# Nanobody mutations at the interface with a TfoX domain protein

The target is a bacterial TfoX N-terminal domain-containing protein.

Target sequence: MAYDTGLAERIREQLRGNLYITEKKMFGGLCFLHDGNMLCGIVKDELMLRTGPDLYAILLTKPYAREMDFTGRPMKGMLIVETQGFSEDTDLKWWLDQVLVFVSALPPKVNQKRLPTARP

Starting nanobody, numbered sequentially along the chain: ELQLVESGGGLVQAGGSLTVSCAASGDFSGFFNIGWSRQAPGKERELVAEIEGRGRLNYADTVKGRFTISRDNAKNTLYLQMNSLKPEDTAMYYCAAIVILPDGGPVDHWGQGTQVTVSG

Backbone model:
């Protein structure tokens, strides 16, 4: 597999019971979506997180967090956490909780397959 | 929009070498990951080689030491140099990339594929 399946299982456990979560396999990775919006993902052994603009600068100061950089320019609102930054389940939960605040407030994307119970 | 077009496939004898190319048109600056997958008849697609946005190279164990991935940013072209080819390398080779959209969705793009057939 192109991504750490153990990490995928840990993320599934942390998100268990959230009816808006879906998964999308991609080239070289796995993405977790909330209501069709990217929440987080795995590429190889690293955690990709959608922080949004408000938390980005603060979360980037955390140990093992770094900018996503496609061509030498950071992609603001998205960051990478290296394996050491989520080695404990409490650290993984903390990261996921931060990004859920932003992503769960976004408008749903197309092709929603479930009846959301938490949204009016 | 991003388009990926592979070329350079063909018939080659076992022990031989071949380079496949992937020409990208449109905006490359937005990719998170780019690389090559392959699919042999009756089998699932498997990752062969990839370049992460920060430049880290990853290879499947089955091709390490024989295949080299590289990118020419000036030509927007991705390459896979394949040496010491074996009959089990016979497959359709696909260029693929992950692009992270500003509205939060990772989207993968796939080329049409180029056939590599290793005789012997």
């Amino acid at each position: 597999m192109a991504y750490d399946t153990g990490l995928a299982e840990r993320i599934r456990e942390q998100l268990r019971g959230n009816l808006y979560i879906t998964e999308k396999k991609m080239f070289g990775g796995l993405c977790f979506l909330h209501d069709g919006n990217m929440l987080c993902g795995i590429v190889k052994d690293e955690l990709m997180l959608r922080t949004g603009p408000d938390l980005y600068a603060i979360l980037l100061t955390k140990p093992y967090a770094r900018e996503m950089d496609f061509t030498g320019r950071p992609m603001k609102g998205m960051l990478i956490v290296e394996t050491q930054g989520f080695s404990e389940d409490t650290d993984l939960k903390w990261w996921l909780d931060q990004v859920l605040v932003f992503v769960s407030a976004l408008p749903p994307k197309v092709n929603q397959k479930r009846l959301p119970t938490a949204r009016p | 929009e991003l388009q990926l077009v592979e070329s350079g496939g063909g018939l080659v004898q076992a022990g031989g070498s071949l380079t496949v190319s992937c020409a990208a048109s449109g905006d490359f600056s937005g990719f998170f990951n780019i690389g090559w997958s392959r699919q042999a008849p009756g089998k699932e697609r498997e990752l062969v080689a990839e370049i992460e946005g920060r430049g880290r190279l990853n290879y499947a164990d089955t091709v390490k030491g024989r295949f080299t991935i590289s990118r020419d940013n000036a030509k927007n072209t991705l390459y896979l140099q394949m040496n010491s080819l074996k009959p089990e390398d016979t497959a359709m080779y696909y260029c693929a990339a992950i692009v992270i959209l500003p509205d939060g969705g990772p989207v993968d793009h796939w080329g049409q594929g180029t056939q590599v057939t290793v005789s012997g």

All structures and changes in binding described here are computed predictions, not laboratory measurements.

## CDR3 around target M26 and F27

The first mutant carries D108M in the binder's CDR3, and predicted binding is reduced relative to the starting design, which remains the reference. D108 lies against target M26 and forms a hydrogen bond with the backbone of target F27. Methionine is a poor partner for such a bond, but the mutant cannot be placed reliably on the target, so this explanation is tentative.

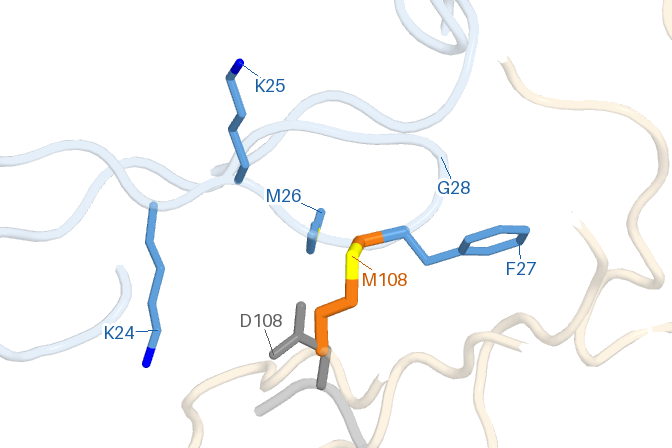
D108M beside target M26 and F27, with the old side chain in gray, the new one in orange and target residues in blue. Throughout, dashed lines are the polar contacts of just the one model drawn; the text follows the consensus of the predictions, so the two can differ.

With I98F, also in CDR3, the modelled interface improves greatly. Isoleucine touches target M26 and F27, whereas phenylalanine meets M26 and reaches C31 and V43 on the target's strands. The larger ring probably fills this hydrophobic surface more completely. This mutant becomes the reference.

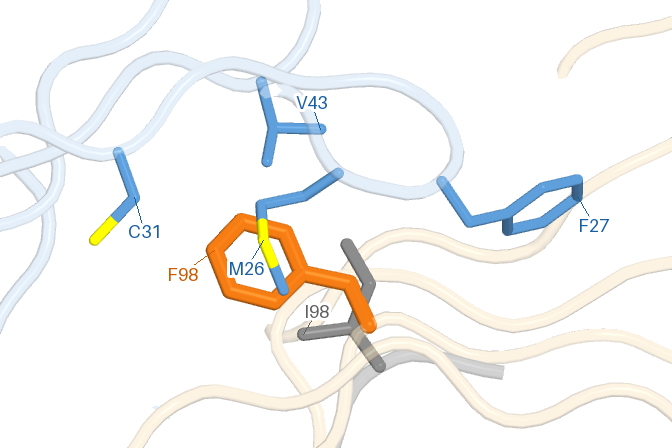
I98F with target M26, F27, C31 and V43.

## CDR1 and CDR2 near the target's M68–M75 loop

The CDR1 mutation F32V improves predicted binding. F32 contacts target M38, M48, M68 and M75, while the smaller valine sits against target V43 and M48. Binder F98 now also reaches target M48, suggesting that trimming one side chain lets a neighbor settle in. F32V is carried forward with I98F.

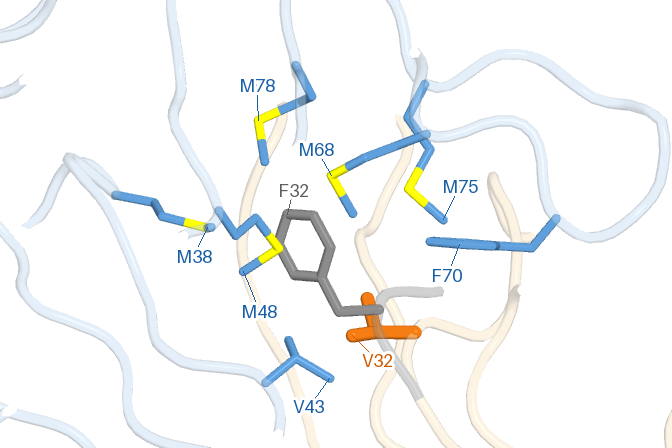
F32V among target M38, V43, M48, M68 and M75.

G53R in CDR2 leaves predicted binding about the same. Glycine only grazes target F70; arginine rests against target D69 and F70 and hydrogen-bonds to the D69 backbone. Binder R54, however, loses its contact with target R66, which may offset the gain. The reference keeps G53.

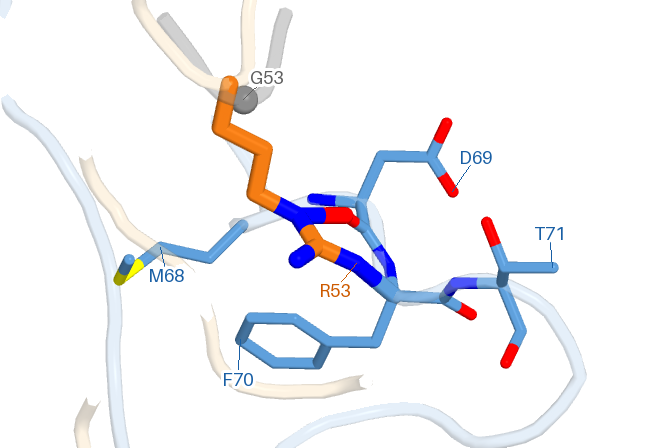
G53R beside target D69 and F70.

## CDR3 across the target's strands and loops

When F98M replaces the CDR3 ring, the modelled interface deteriorates sharply. Methionine retains contact with target M26 and F27 but gives up C31 and M48, and binder N33 loses its hydrogen bond to the target F27 backbone. A flexible hydrophobic chain apparently cannot stand in for a broad ring, and F98 stays.

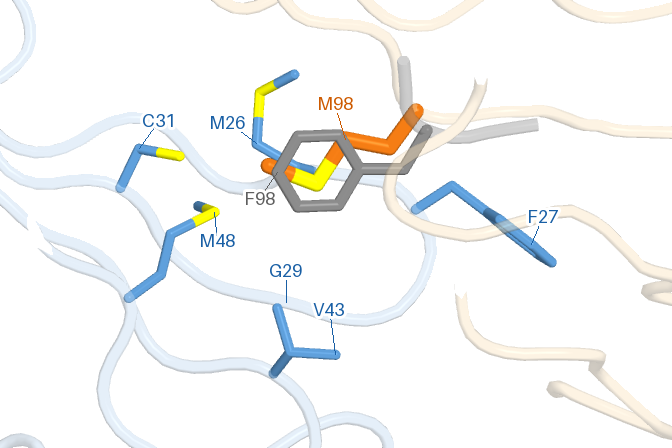
F98M with target M26, F27, C31 and M48.

Predicted binding is essentially unchanged by G104S in CDR3. Glycine lies at the fringe of target M38 and R50, and serine only brushes target K109. The neighboring binder D103 trades its salt bridge with K109 for a backbone hydrogen bond. Position 104 seems peripheral, and the mutation is not kept.

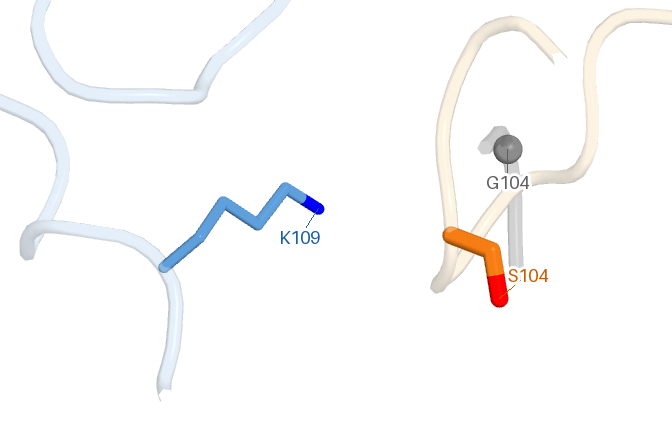
G104S near target K109, with the old binder superimposed on the new pose.

D108T makes no appreciable difference to the modelled interface. Threonine lacks the aspartate's packing against target M26 and F27, yet preserves the hydrogen bond to the F27 backbone. This suggests that the bond matters more than the negative charge. The reference retains D108.

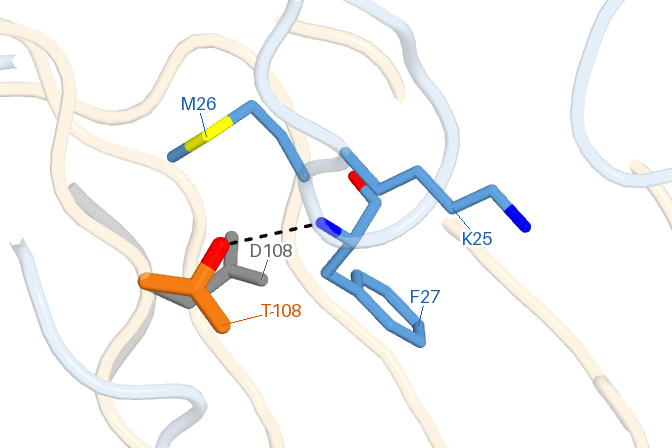
D108T beside target K25, M26 and F27.

With D108K at the same position, predicted binding is strongly reduced. Lysine still touches target M26 but loses the F27 backbone bond, and the salt bridge from binder R56 to target D45 also disappears. Taken together, the variants at 108 point to a need for a short polar side chain that can bond to the target backbone. D108 stays.

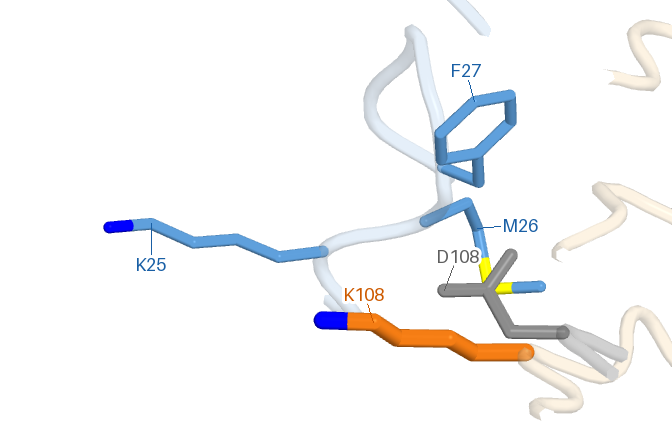
D108K beside target K25, M26 and F27.

## The surroundings of target F27

G35P, at the end of CDR1, makes the modelled interface deteriorate markedly. Proline presses against target F27, which glycine scarcely reaches, but binder N33 and L47 both lose their packing against that ring. Proline may crowd the site or distort the binder's backbone, so that its new contact comes at the expense of existing ones. G35 is retained.

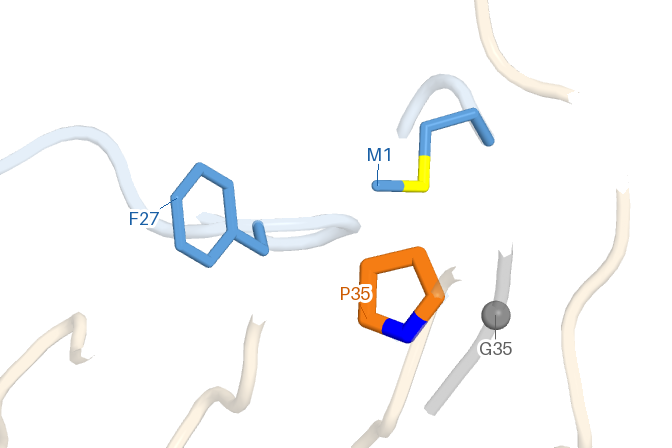
G35P with target M1 and F27.

In the CDR3 mutant F98L, predicted binding is greatly reduced. Like methionine, leucine keeps target M26 and F27 but fails to reach C31 and M48. Isoleucine, methionine and leucine all fall short, which implies that hydrophobicity is insufficient without the size and shape of a ring. The reference keeps F98.

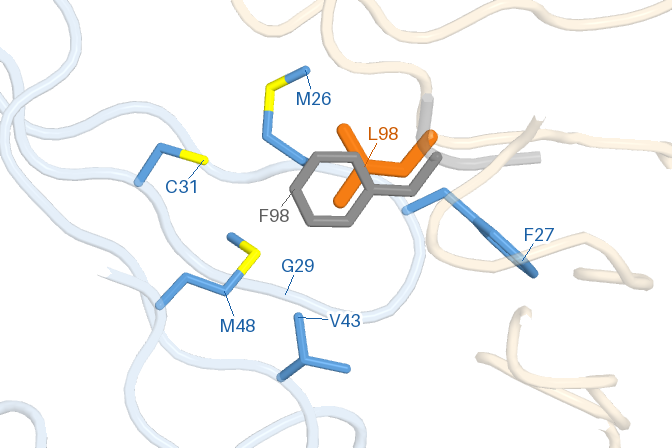
F98L with target M26, F27, C31 and M48.

## CDR3 at target M38 and M75

The modelled interface deteriorates severely with I100D. Isoleucine lies against target M38 and M75; aspartate keeps M38, loses M75 and forms a salt bridge with target R50. Meanwhile, the bridge between binder D103 and target K109 is lost. The new ion pair probably cannot repay the cost of placing a charge among methionines, and the mutant is set aside.

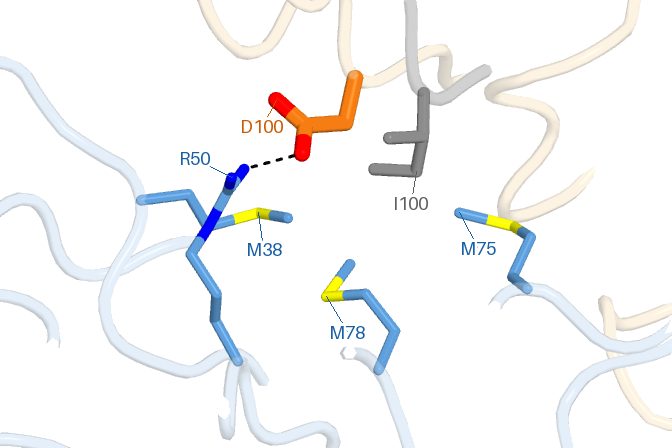
I100D with target M38, R50 and M75.

I100T also reduces predicted binding, though less steeply. Threonine is branched like isoleucine but smaller and more polar, and it makes only glancing contact with target M38 and M75. Binder F98 loses target C31 as well. Both substitutions suggest that this patch prefers a substantial nonpolar side chain, and I100 stays.

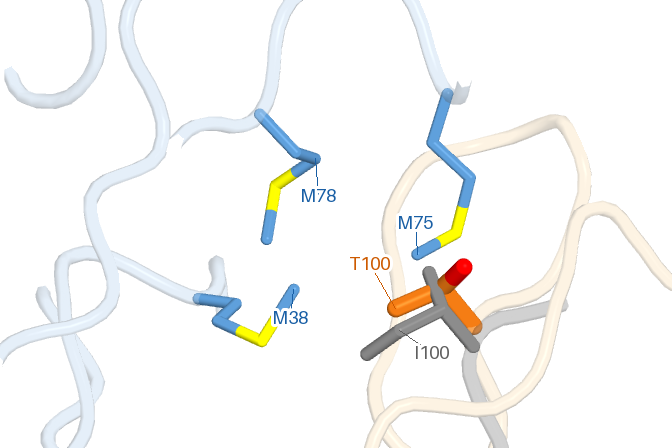
I100T with target M38, M75 and M78.

## The base of CDR3

A97L leaves the modelled interface much as it is. Alanine is only marginally in contact with target F27, and leucine finds no consistent partner on the target. The extra bulk presumably points away from the interface. The mutation is not carried forward.

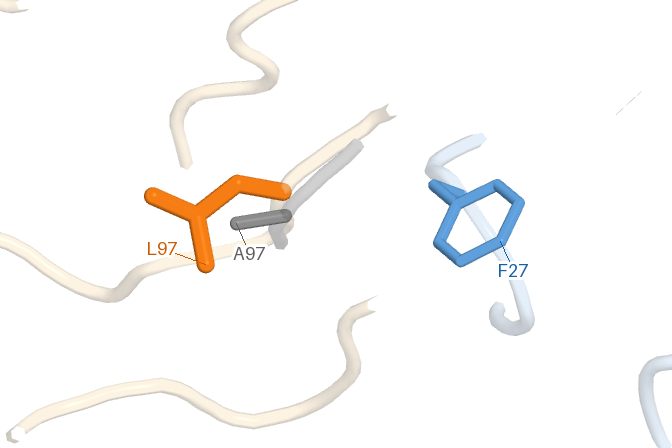
A97L near target F27.

Next door, F98W leaves predicted binding about level. Tryptophan keeps the phenylalanine's contacts with target M26, F27, C31 and M48 and adds G29 and L30, while binder P106 loses target M26. Either aromatic ring appears able to span the site, with no evident benefit from the larger one. F98 remains in the reference.

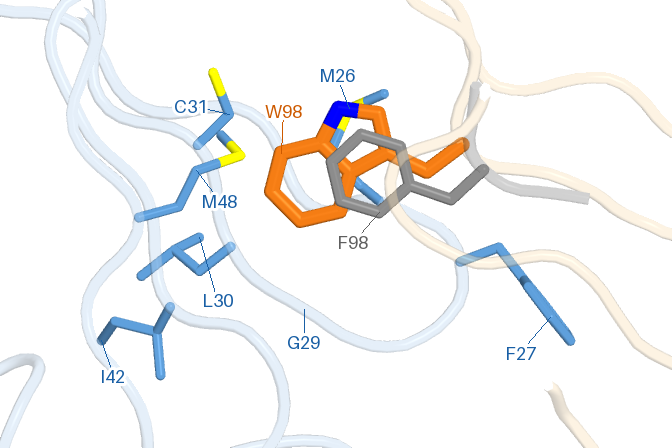
F98W among target M26, F27, G29, L30, C31 and M48.

## CDR1 and CDR2 at target F70 and K44

Predicted binding is improved by F31I in CDR1. Phenylalanine only skims target F70 and T71, whereas isoleucine settles against F70. Binder I34 and R71 also gain contact with F70, and binder V32 reaches target M68, although binder N33 and W110 lose interactions with target F27. The smaller side chain may let this target loop fit more closely. F31I joins I98F and F32V in the reference.

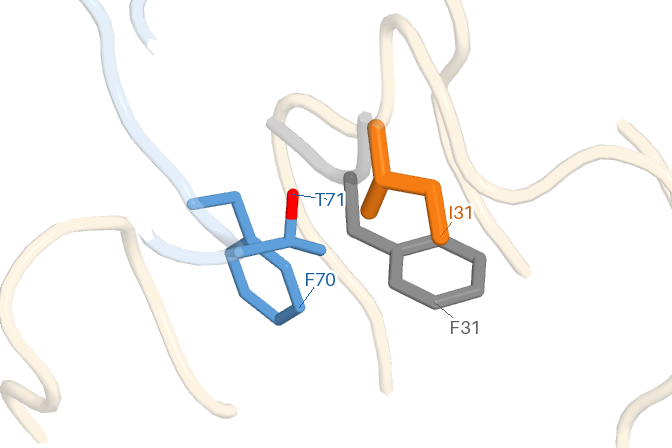
F31I beside target F70 and T71.

With E52L in CDR2, the modelled interface improves. The glutamate sits close to target E46, another negative charge, while leucine lies against target K44. Relief of repulsion and contact with the lysine's hydrocarbon stem probably both help. Binder N33 also regains its hydrogen bond to the target F27 backbone, and the mutation is kept.

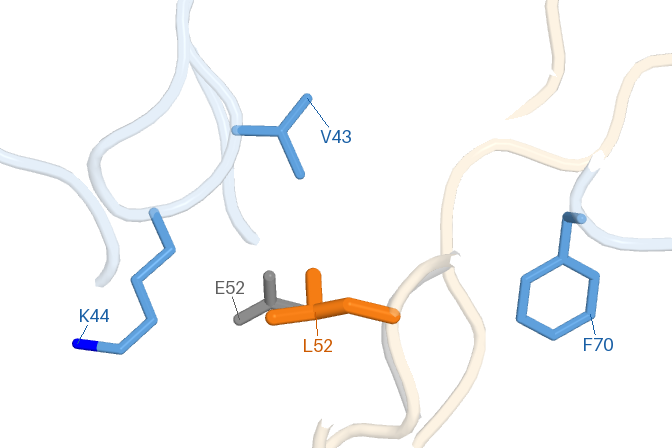
E52L with target V43, K44 and F70.

## The interface as a whole

The best design combines F31I, F32V, E52L and I98F. Its predicted binding is greatly improved over the start, and its interface is modelled with confidence.

Final sequence: ELQLVESGGGLVQAGGSLTVSCAASGDFSGIVNIGWSRQAPGKERELVAEILGRGRLNYADTVKGRFTISRDNAKNTLYLQMNSLKPEDTAMYYCAAFVILPDGGPVDHWGQGTQVTVSG

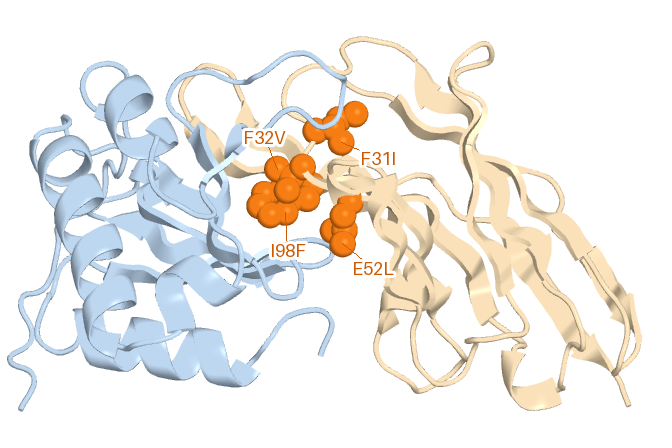
The final complex, with the target in pale blue, the binder in pale orange and side chains that differ from the start as orange spheres.

The predictions favor a binder that covers the target's methionine-rich surface with well-fitted hydrophobic side chains. Binder position 98 needs an aromatic ring, phenylalanine or tryptophan, to extend from target M26 and F27 to C31 and M48. Isoleucine at 100 suits target M38 and M75. In CDR1, isoleucine at 31 and valine at 32 fare better than phenylalanine.

Among the polar features, the predictions favor aspartate or threonine at 108, bonded to the target F27 backbone, and leucine over glutamate at 52. Salt bridges from binder R56 to target D45 and E46, and from binder D103 to target K109, are present in the final model, though no mutant tests them directly.

The choices to avoid are aliphatic residues at 98, small polar or acidic residues at 100, lysine or methionine at 108, proline at 35, and a negative charge at 52 beside target E46. The larger side chains tried at 53, 97 and 104 bring no predicted gain.